The target was an MmcQ family protein from Kingella kingae.

Target sequence: MAGTTHRPTIWCIARIFVDKIPTYAVYRHSSNRKWFAIVMQIAGTQIGLDDVDNLAVVNVKLLPEWITQLSGQHGFAPAYHMNKKHWLSVRLDNTLPSSQIVDLLKTGFEQTR

Starting antibody Fv, numbered sequentially along each chain: VH: QVQLQESGPGLVKPSETLSLTCTVSGFSDGIDNWHWVRQAPGKGLEWLGVITYNGKTNYNTPFTSRLTISVDTSKNQFSLKLSSVTAADTAVYYCARQSIFQFSHWGQGTLVTVSS VL: EIVLTQSPDFQSVTPKEKVTITCRASQSVYNAVHWYQQKPDQSPKLLIKHASTLLSGIPSRFSGSGSGTDFTLTINSLEAEDAATYYCQQFLTLLLTFGQGTKLEIK

A model of the two together, with the target as the first chain:
Amino acid sequence: MAGTTHRPTIWCIARIFVDKIPTYAVYRHSSNRKWFAIVMQIAGTQIGLDDVDNLAVVNVKLLPEWITQLSGQHGFAPAYHMNKKHWLSVRLDNTLPSSQIVDLLKTGFEQTR
Amino acid sequence: QVQLQESGPGLVKPSETLSLTCTVSGFSDGIDNWHWVRQAPGKGLEWLGVITYNGKTNYNTPFTSRLTISVDTSKNQFSLKLSSVTAADTAVYYCARQSIFQFSHWGQGTLVTVSS
Amino acid sequence: EIVLTQSPDFQSVTPKEKVTITCRASQSVYNAVHWYQQKPDQSPKLLIKHASTLLSGIPSRFSGSGSGTDFTLTINSLEAEDAATYYCQQFLTLLLTFGQGTKLEIK
């Protein structure tokens, strides 16, 4: 399922860890259509990785408290092309276990409805 | 597979500094925040504070003036120092690993008694 | 500070009965609640994460429910080894808090 931009449930985004990671996809709450996650491909230099040509990230909407807690930790970067107070980029290059990324997505989904 | 073990003196005199070390073994991948939690005899769990992998700390409000948590990533260790202790600080002290949102790994706990 | 209040503080229970423990938060914590079991002379053990997700290896008689301010841990057919103290814990903010605990004993 490559290239789809409309996956309104948390179940849909969790499948990127089973299926192929899409090049670009926007995930929305079904109730209000607001974005909660955005998968994209970026150049490594766009998050300060000079030796990485291209990598997948997911921008996750989180409460500012969790962005503060997670910022600067391995596997995270300031949000690319999103408001940095409410969004955080998460590397999808196996820096973090997929189970931890799914837990983060679930938490952000529930906390930012 | 991750294992945590507390170590340090079991007896501390009043007004002195309680000092404990938590040694981490096994794989630790992803985000790790390292916590100290204590439990006075017969009482519930009391969270003391946390340190992140990159050294950022947050302490429970009653302890902000007395508590220091530090990490030595080269030794896979993090430490607790609690100054100016009294008998009220007698407790079992636990270290715990938070992997993003879960305290899935705890040390076995070590009793520290504050007594003359 | 987010205060978690558990009920009951103590319960004496008969094997095979259903046990319900509640945890009420002083403000909404969404689903950011964990449940722990602590047996005598042991460290706490995580049973349920994010209010309702049972960890691998935990017996299916345990379940969790709730969101917002009201949370429930249920044991659907109590066994003798379930005698322990149970704690809820919120992780919405960096200032983590635990409930006061609920002690279960076998009659």

All structures and binding effects were computed rather than measured.

The sequence containing heavy-chain I31L + F101R and light-chain F91S was predicted to bind far more loosely than the start, which remained the running best. Heavy-chain Ile31 had rested on target Leu70 and Phe76, and both phenylalanines on target Trp66. The variant could not be placed reliably, so blaming the lost aromatic packing was only an inference.

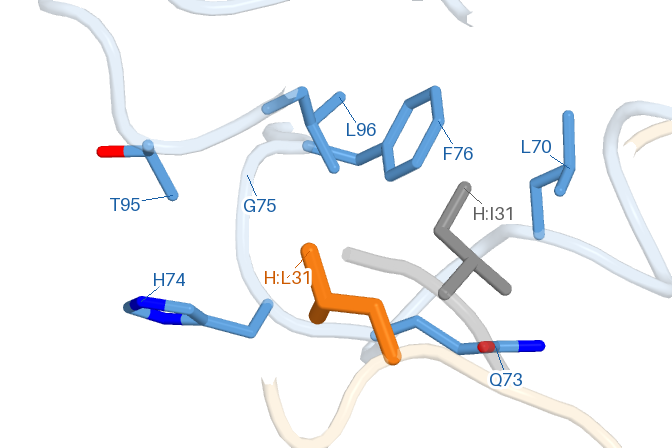
Heavy-chain I31L is overlaid on the earlier pose near target Leu70 and Phe76, with the old side chain gray, the new orange and the target blue. Here and below, any dashes link polar atoms that lie close in one sampled model; the text goes by what most predictions agree on, which may be fewer bonds.

Predicted affinity following heavy-chain F101L + Q102Y and light-chain F91Q turned out higher, giving a new running best. Heavy-chain Leu101 kept target Trp66 but exchanged Asp103, Leu104 and Thr107 for Gln69 and Leu70, while heavy-chain Tyr102 made no lasting contact. Light-chain Gln91 hydrogen-bonded to target Gln69 through side chain and backbone, and heavy-chain Gln98 bonded to it too. Amides both donate and accept hydrogen bonds, so this network plausibly helped, although no swap was tested alone.

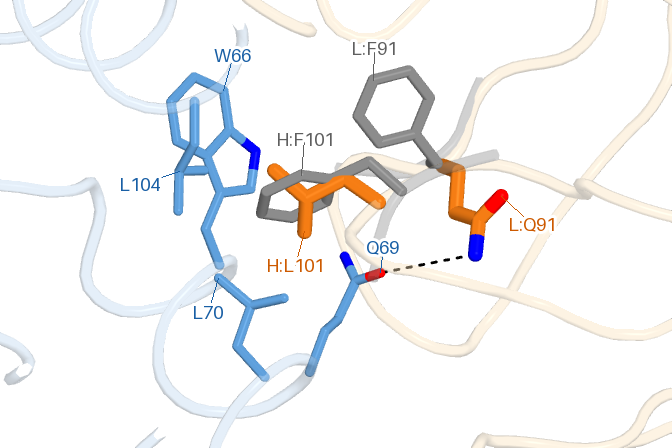
Heavy-chain F101L and light-chain F91Q appear in the new pose beside target Trp66, Gln69 and Leu70.

Modelled binding with heavy-chain S99G and light-chain Y30D + Q91L worsened sharply, and the swaps were dropped. No dependable structure emerged. Leucine could not reproduce the side-chain bond to target Gln69, and aspartate probably substituted poorly for light-chain Tyr30 against target Leu63 and Gln111.

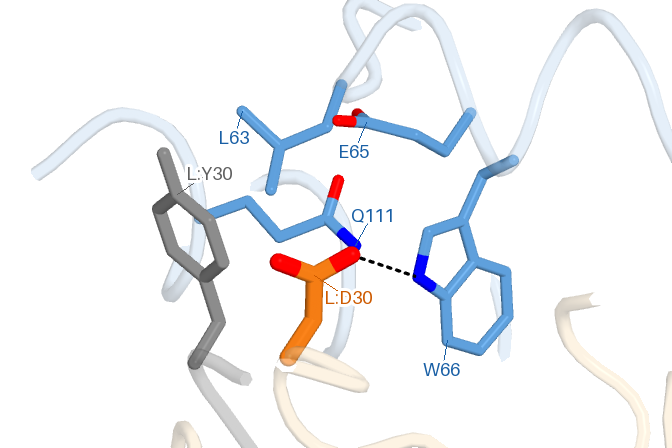
Light-chain Y30D is shown with target Leu63, Glu65, Trp66 and Gln111.

The next step, heavy-chain Y53T + L101V and light-chain Y30D, was computed to be strongly destabilizing for binding. Its geometry was uncertain, but every swap shortened a packing side chain, including heavy-chain Tyr53, which had covered target Ser71 and Gly72.

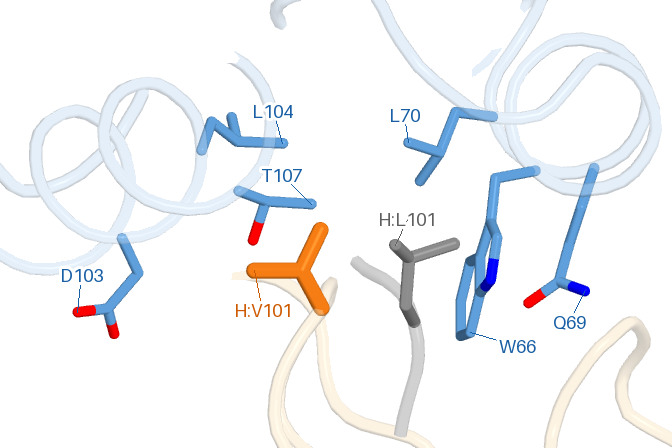
Heavy-chain L101V is shown with target Trp66, Gln69 and Leu70.

The variant with heavy-chain Y53Q + L101Y and light-chain Y30F + L92Q was predicted to bind about as tightly as the running best, and was not kept. In a shifted pose, heavy-chain Tyr101 lay against target Trp66, Asp103, Leu104 and Thr107, as the original phenylalanine had. Heavy-chain position 53 disengaged and heavy-chain Gln98 lost target Gln69, but light-chain Gln92 hydrogen-bonded to target Gln111. Gains and losses apparently balanced.

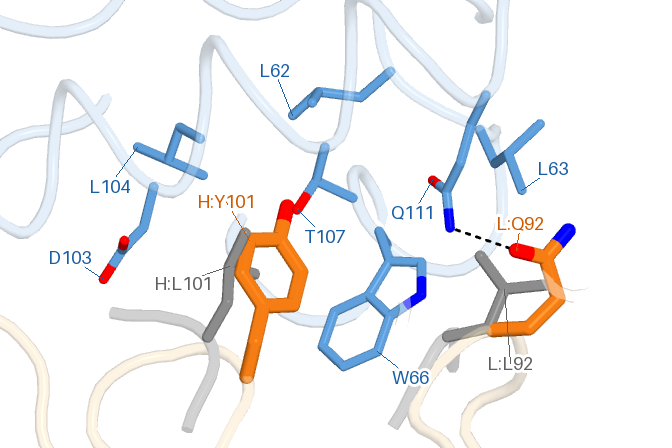
Heavy-chain L101Y and light-chain L92Q appear in the new pose beside target Trp66, Thr107 and Gln111.

The computed outcome of heavy-chain Y53T + Q98Y and light-chain Y30N + Q91W was a large loss of binding. Bulky rings replaced both glutamines that had held target Gln69, and neither kept those bonds. The binder shifted: light-chain Trp91 settled on target Thr107, and heavy-chain Leu101 left target Trp66, Gln69 and Leu70. A new bond from light-chain Asn30 to the backbone of target Glu110 evidently did not compensate.

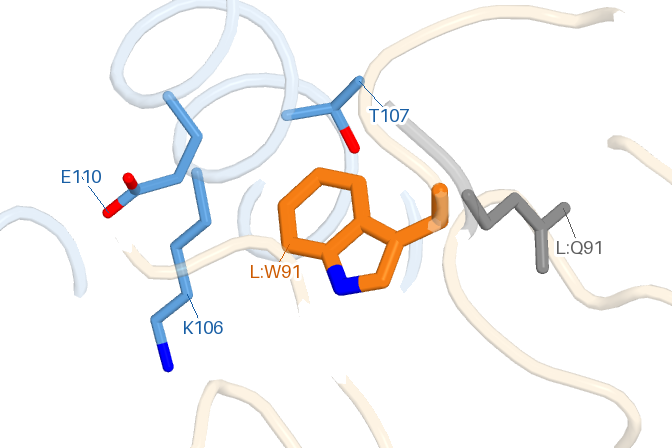
Light-chain Q91W appears in the new pose beside target Lys106, Thr107 and Glu110.

The sequence containing heavy-chain N33S + Y53T and light-chain A32R + L94N was predicted to bind much more loosely, and could not be positioned with confidence. Heavy-chain Asn33 had bonded to the backbone of target Gln69, and light-chain Leu94 had packed against that residue. Both supports may have gone, while arginine may have crowded target Trp66.

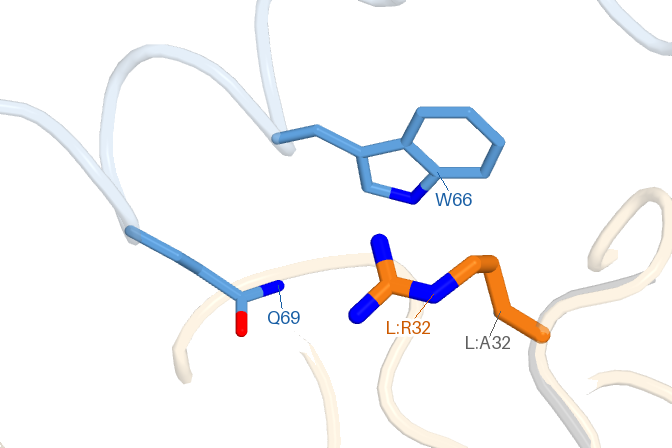
Light-chain A32R is overlaid on the earlier pose near target Trp66 and Gln69.

Expected affinity following heavy-chain L101N and light-chain Y30F + L94S turned out far lower. No trustworthy pose remained to explain it, but two leucines touching target Gln69 had become polar, probably sacrificing nonpolar cover around its hydrogen bonds.

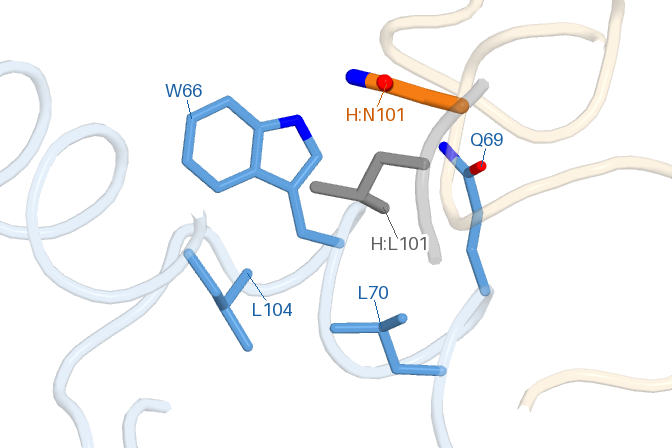
Heavy-chain L101N is overlaid on the earlier pose near target Trp66, Gln69 and Leu70.

Predicted binding with heavy-chain I31Q and light-chain Q91Y + L94K worsened. Heavy-chain Gln31 still touched target His74. Light-chain Tyr91 packed against target Trp66 but retained only the backbone bond to target Gln69, and light-chain Lys94 moved to target Thr68. A weaker hold on target Gln69 was the likely cost.

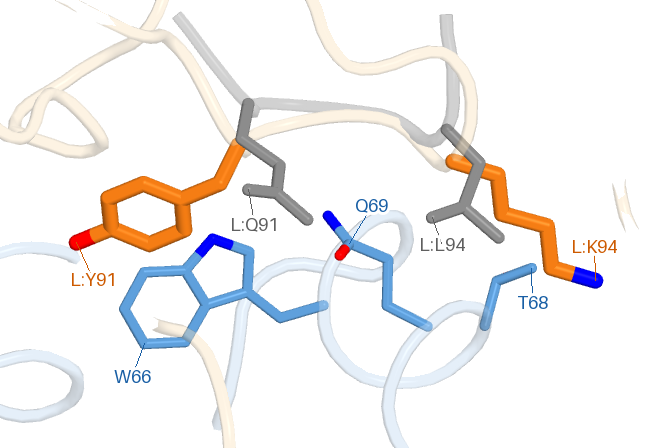
Light-chain Q91Y + L94K is shown with target Trp66, Thr68 and Gln69.

The step combining heavy-chain Y53T and light-chain Y30F + L92N was modelled as severely destabilizing for binding. It removed the ring lying over target Ser71 and Gly72 and the leucine beside target Glu65. Without a reliable structure, the cause stayed unresolved.

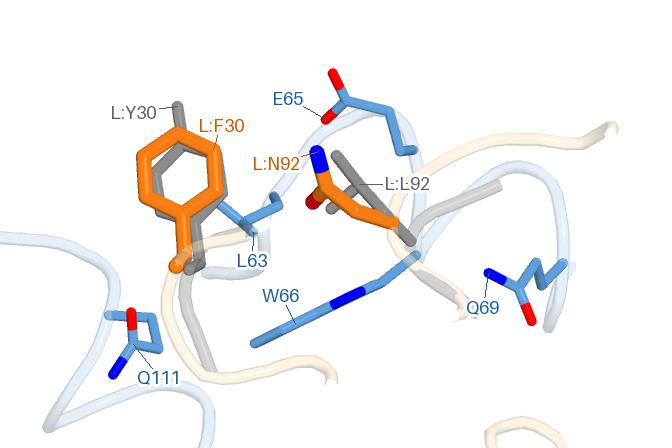
Light-chain Y30F + L92N is overlaid on the earlier pose near target Leu63, Glu65 and Gln111.

The variant with heavy-chain Y53D + I100L and light-chain N31F + L94K was predicted to bind less tightly than the running best. Light-chain Phe31 gained packing on target Trp66 and Thr107, and light-chain Lys94 on target Thr68. However, heavy-chain Asp53 disengaged, heavy-chain Leu100 lacked the backbone bond to target Gln73, and heavy-chain Gln98 released target Gln69. Added packing seemingly could not repay those losses.

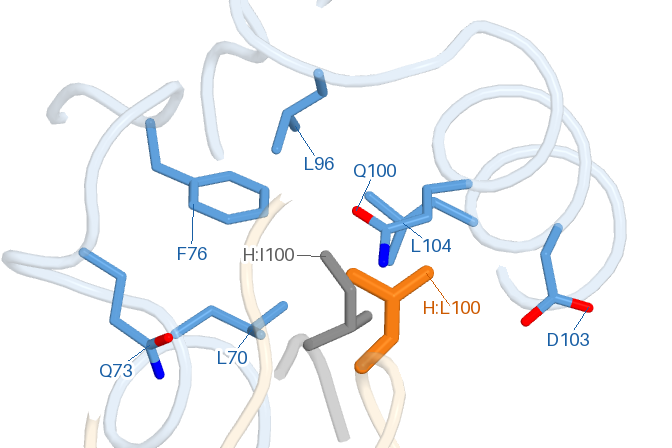
Heavy-chain I100L is shown with target Gln73, Phe76, Gln100 and Leu104.

The predicted outcome of heavy-chain N58S + I100V and light-chain L55E + T93S was a gain in binding, and all four swaps entered the running best. Heavy-chain Val100, beta-branched like isoleucine, gave up target Phe76 but preserved packing on target Leu70 and Gln100 and the backbone bond to Gln73. Light-chain Ser93 left target Glu65, while light-chain Asn31 gained a bond to target Glu110. Neither heavy-chain Ser58 nor light-chain Glu55 engaged the target steadily, and the contacts did not clearly explain the gain.

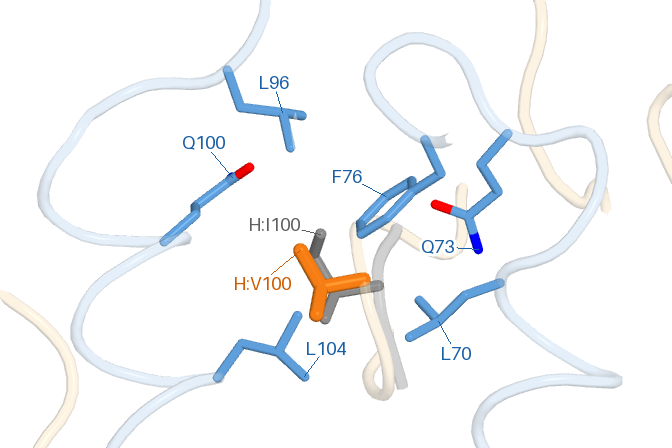
Heavy-chain I100V is shown with target Leu70, Gln73, Phe76 and Gln100.

The sequence containing heavy-chain Q98G + V100I + L101F and light-chain S93T bound far more loosely in the model. Three swaps restored starting residues, while glycine removed an amide partner of target Gln69. The binder moved, heavy-chain Phe101 returned to target Asp103, Leu104 and Thr107, and heavy-chain Asn33 also lost target Gln69, again suggesting that residue's importance.

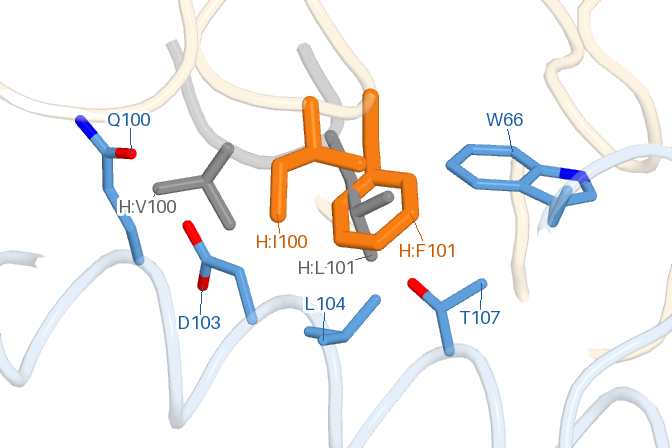
Heavy-chain V100I + L101F appears in the new pose beside target Trp66, Asp103 and Leu104.

Computed affinity following heavy-chain L101E and light-chain N31H + K49R turned out much lower, and no convincing pose formed. A carboxylate would be costly to bury against target Trp66 and Leu70. The other swaps may have disturbed light-chain Asn31's bonds to target Thr107 and Glu110 and light-chain Lys49's salt bridge to target Asp103.

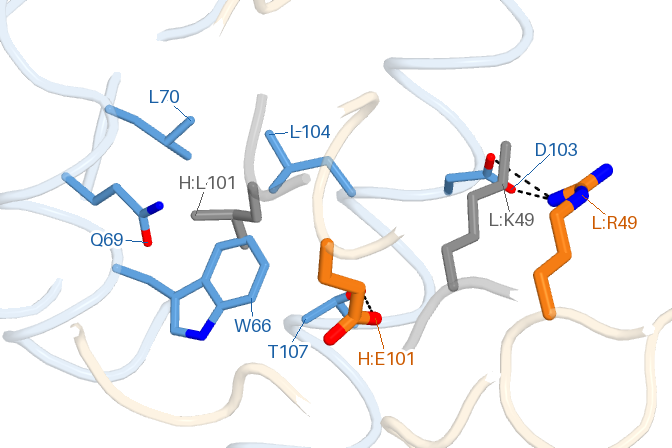
Heavy-chain L101E and light-chain K49R are shown with target Trp66, Leu70 and Asp103.

Modelled binding with heavy-chain Y53V + N54D + L101V worsened greatly. Heavy-chain Val101 reached target Trp66 but not Gln69 or Leu70, and neighbouring heavy-chain Val100 lost target Leu70 and its bond to Gln73. Heavy-chain Val53 also left target Gly72. Hydrophobicity without sufficient reach appeared inadequate.

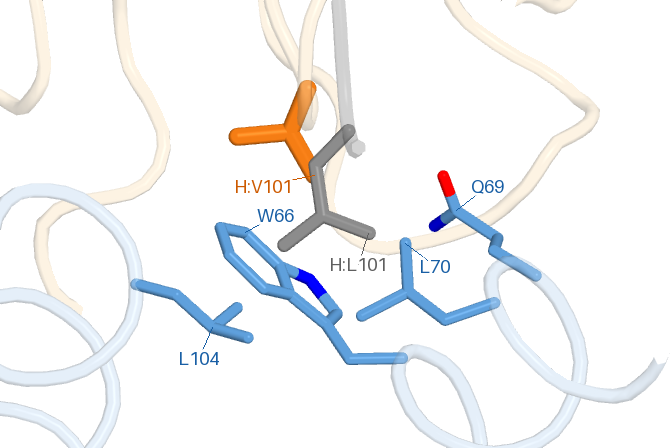
Heavy-chain L101V is shown with target Trp66, Gln69, Leu70 and Leu104.

The step comprising heavy-chain Y102F and light-chain N31G + L92S was predicted to be highly destabilizing for binding. The complex was poorly defined, but glycine could not supply light-chain Asn31's side-chain bonds to target Thr107 and Glu110, a plausible contributor.

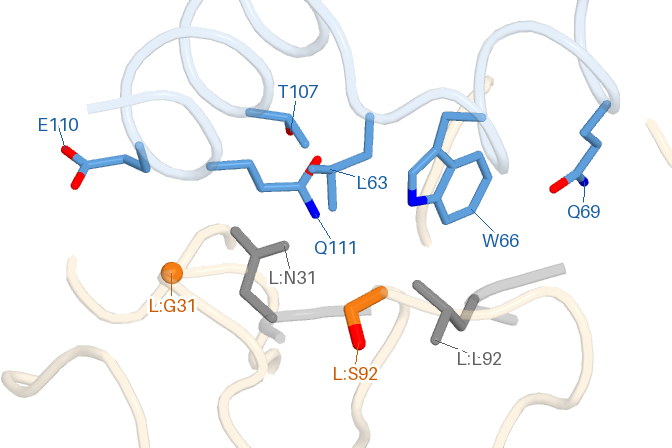
Light-chain N31G + L92S is shown with target Gln69, Thr107 and Glu110.

The variant with heavy-chain D32G + T52L and light-chain A32V was predicted to bind more tightly than the running best, and replaced it. Light-chain Val32 packed against target Trp66, which alanine had only grazed, and light-chain Tyr30 joined it there. Heavy-chain Gly32 made no stable contact, and heavy-chain Leu52 merely brushed target Thr68. Fuller enclosure of the indole ring may have outweighed light-chain Asn31's lost bond to target Glu110.

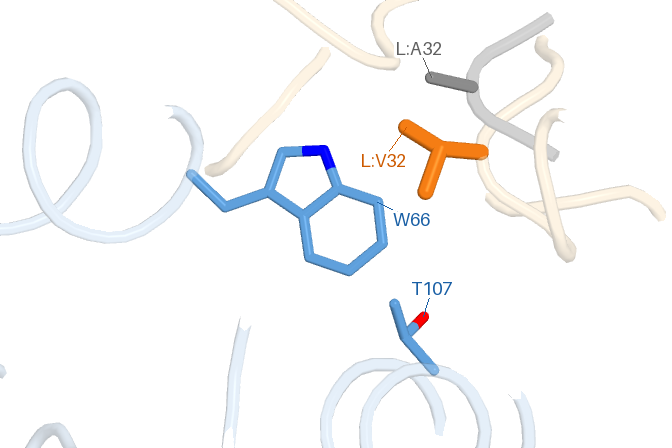
Light-chain A32V is shown with target Trp66 and Thr107.

This design was the overall best, predicted to bind far better than the start through a confidently modelled interface. It carried heavy-chain D32G + T52L + N58S + I100V + F101L + Q102Y and light-chain A32V + L55E + F91Q + T93S.

Final sequence: VH: QVQLQESGPGLVKPSETLSLTCTVSGFSDGIGNWHWVRQAPGKGLEWLGVILYNGKTSYNTPFTSRLTISVDTSKNQFSLKLSSVTAADTAVYYCARQSVLYFSHWGQGTLVTVSS VL: EIVLTQSPDFQSVTPKEKVTITCRASQSVYNVVHWYQQKPDQSPKLLIKHASTLESGIPSRFSGSGSGTDFTLTINSLEAEDAATYYCQQQLSLLLTFGQGTKLEIK

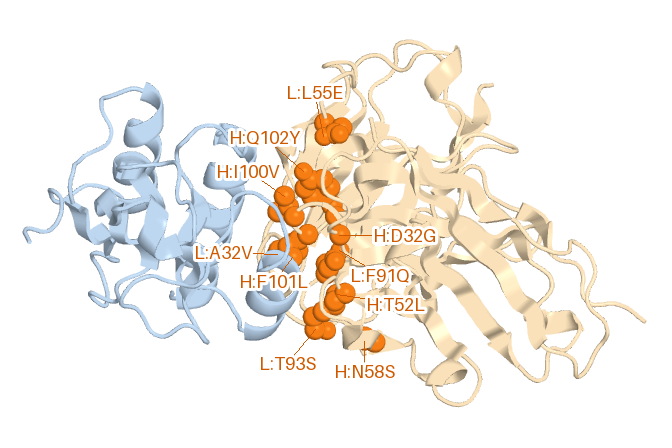
The whole final complex shows the target pale blue, the binder pale orange and the changed side chains as orange spheres.

The predictions favored a binder that combined hydrogen bonds to target Gln69 with nonpolar packing on target Trp66 and Leu70. Amides at heavy-chain 33 and 98 and light-chain 91 supplied the bonds, flanked by light-chain Leu94. Packing came from leucine at heavy-chain 101, valines at heavy-chain 100 and light-chain 32, and tyrosine at light-chain 30. At the edges, heavy-chain Tyr53 covered target Ser71 and Gly72, and light-chain Asn31 bonded to target Thr107.

Because swaps always came in groups, individual preferences remained inferences. Within that limit, the predictions disfavored charged or shorter side chains at heavy-chain 101, small polar ones at light-chain 30, polar ones at light-chain 94, and replacement of the amides holding target Gln69.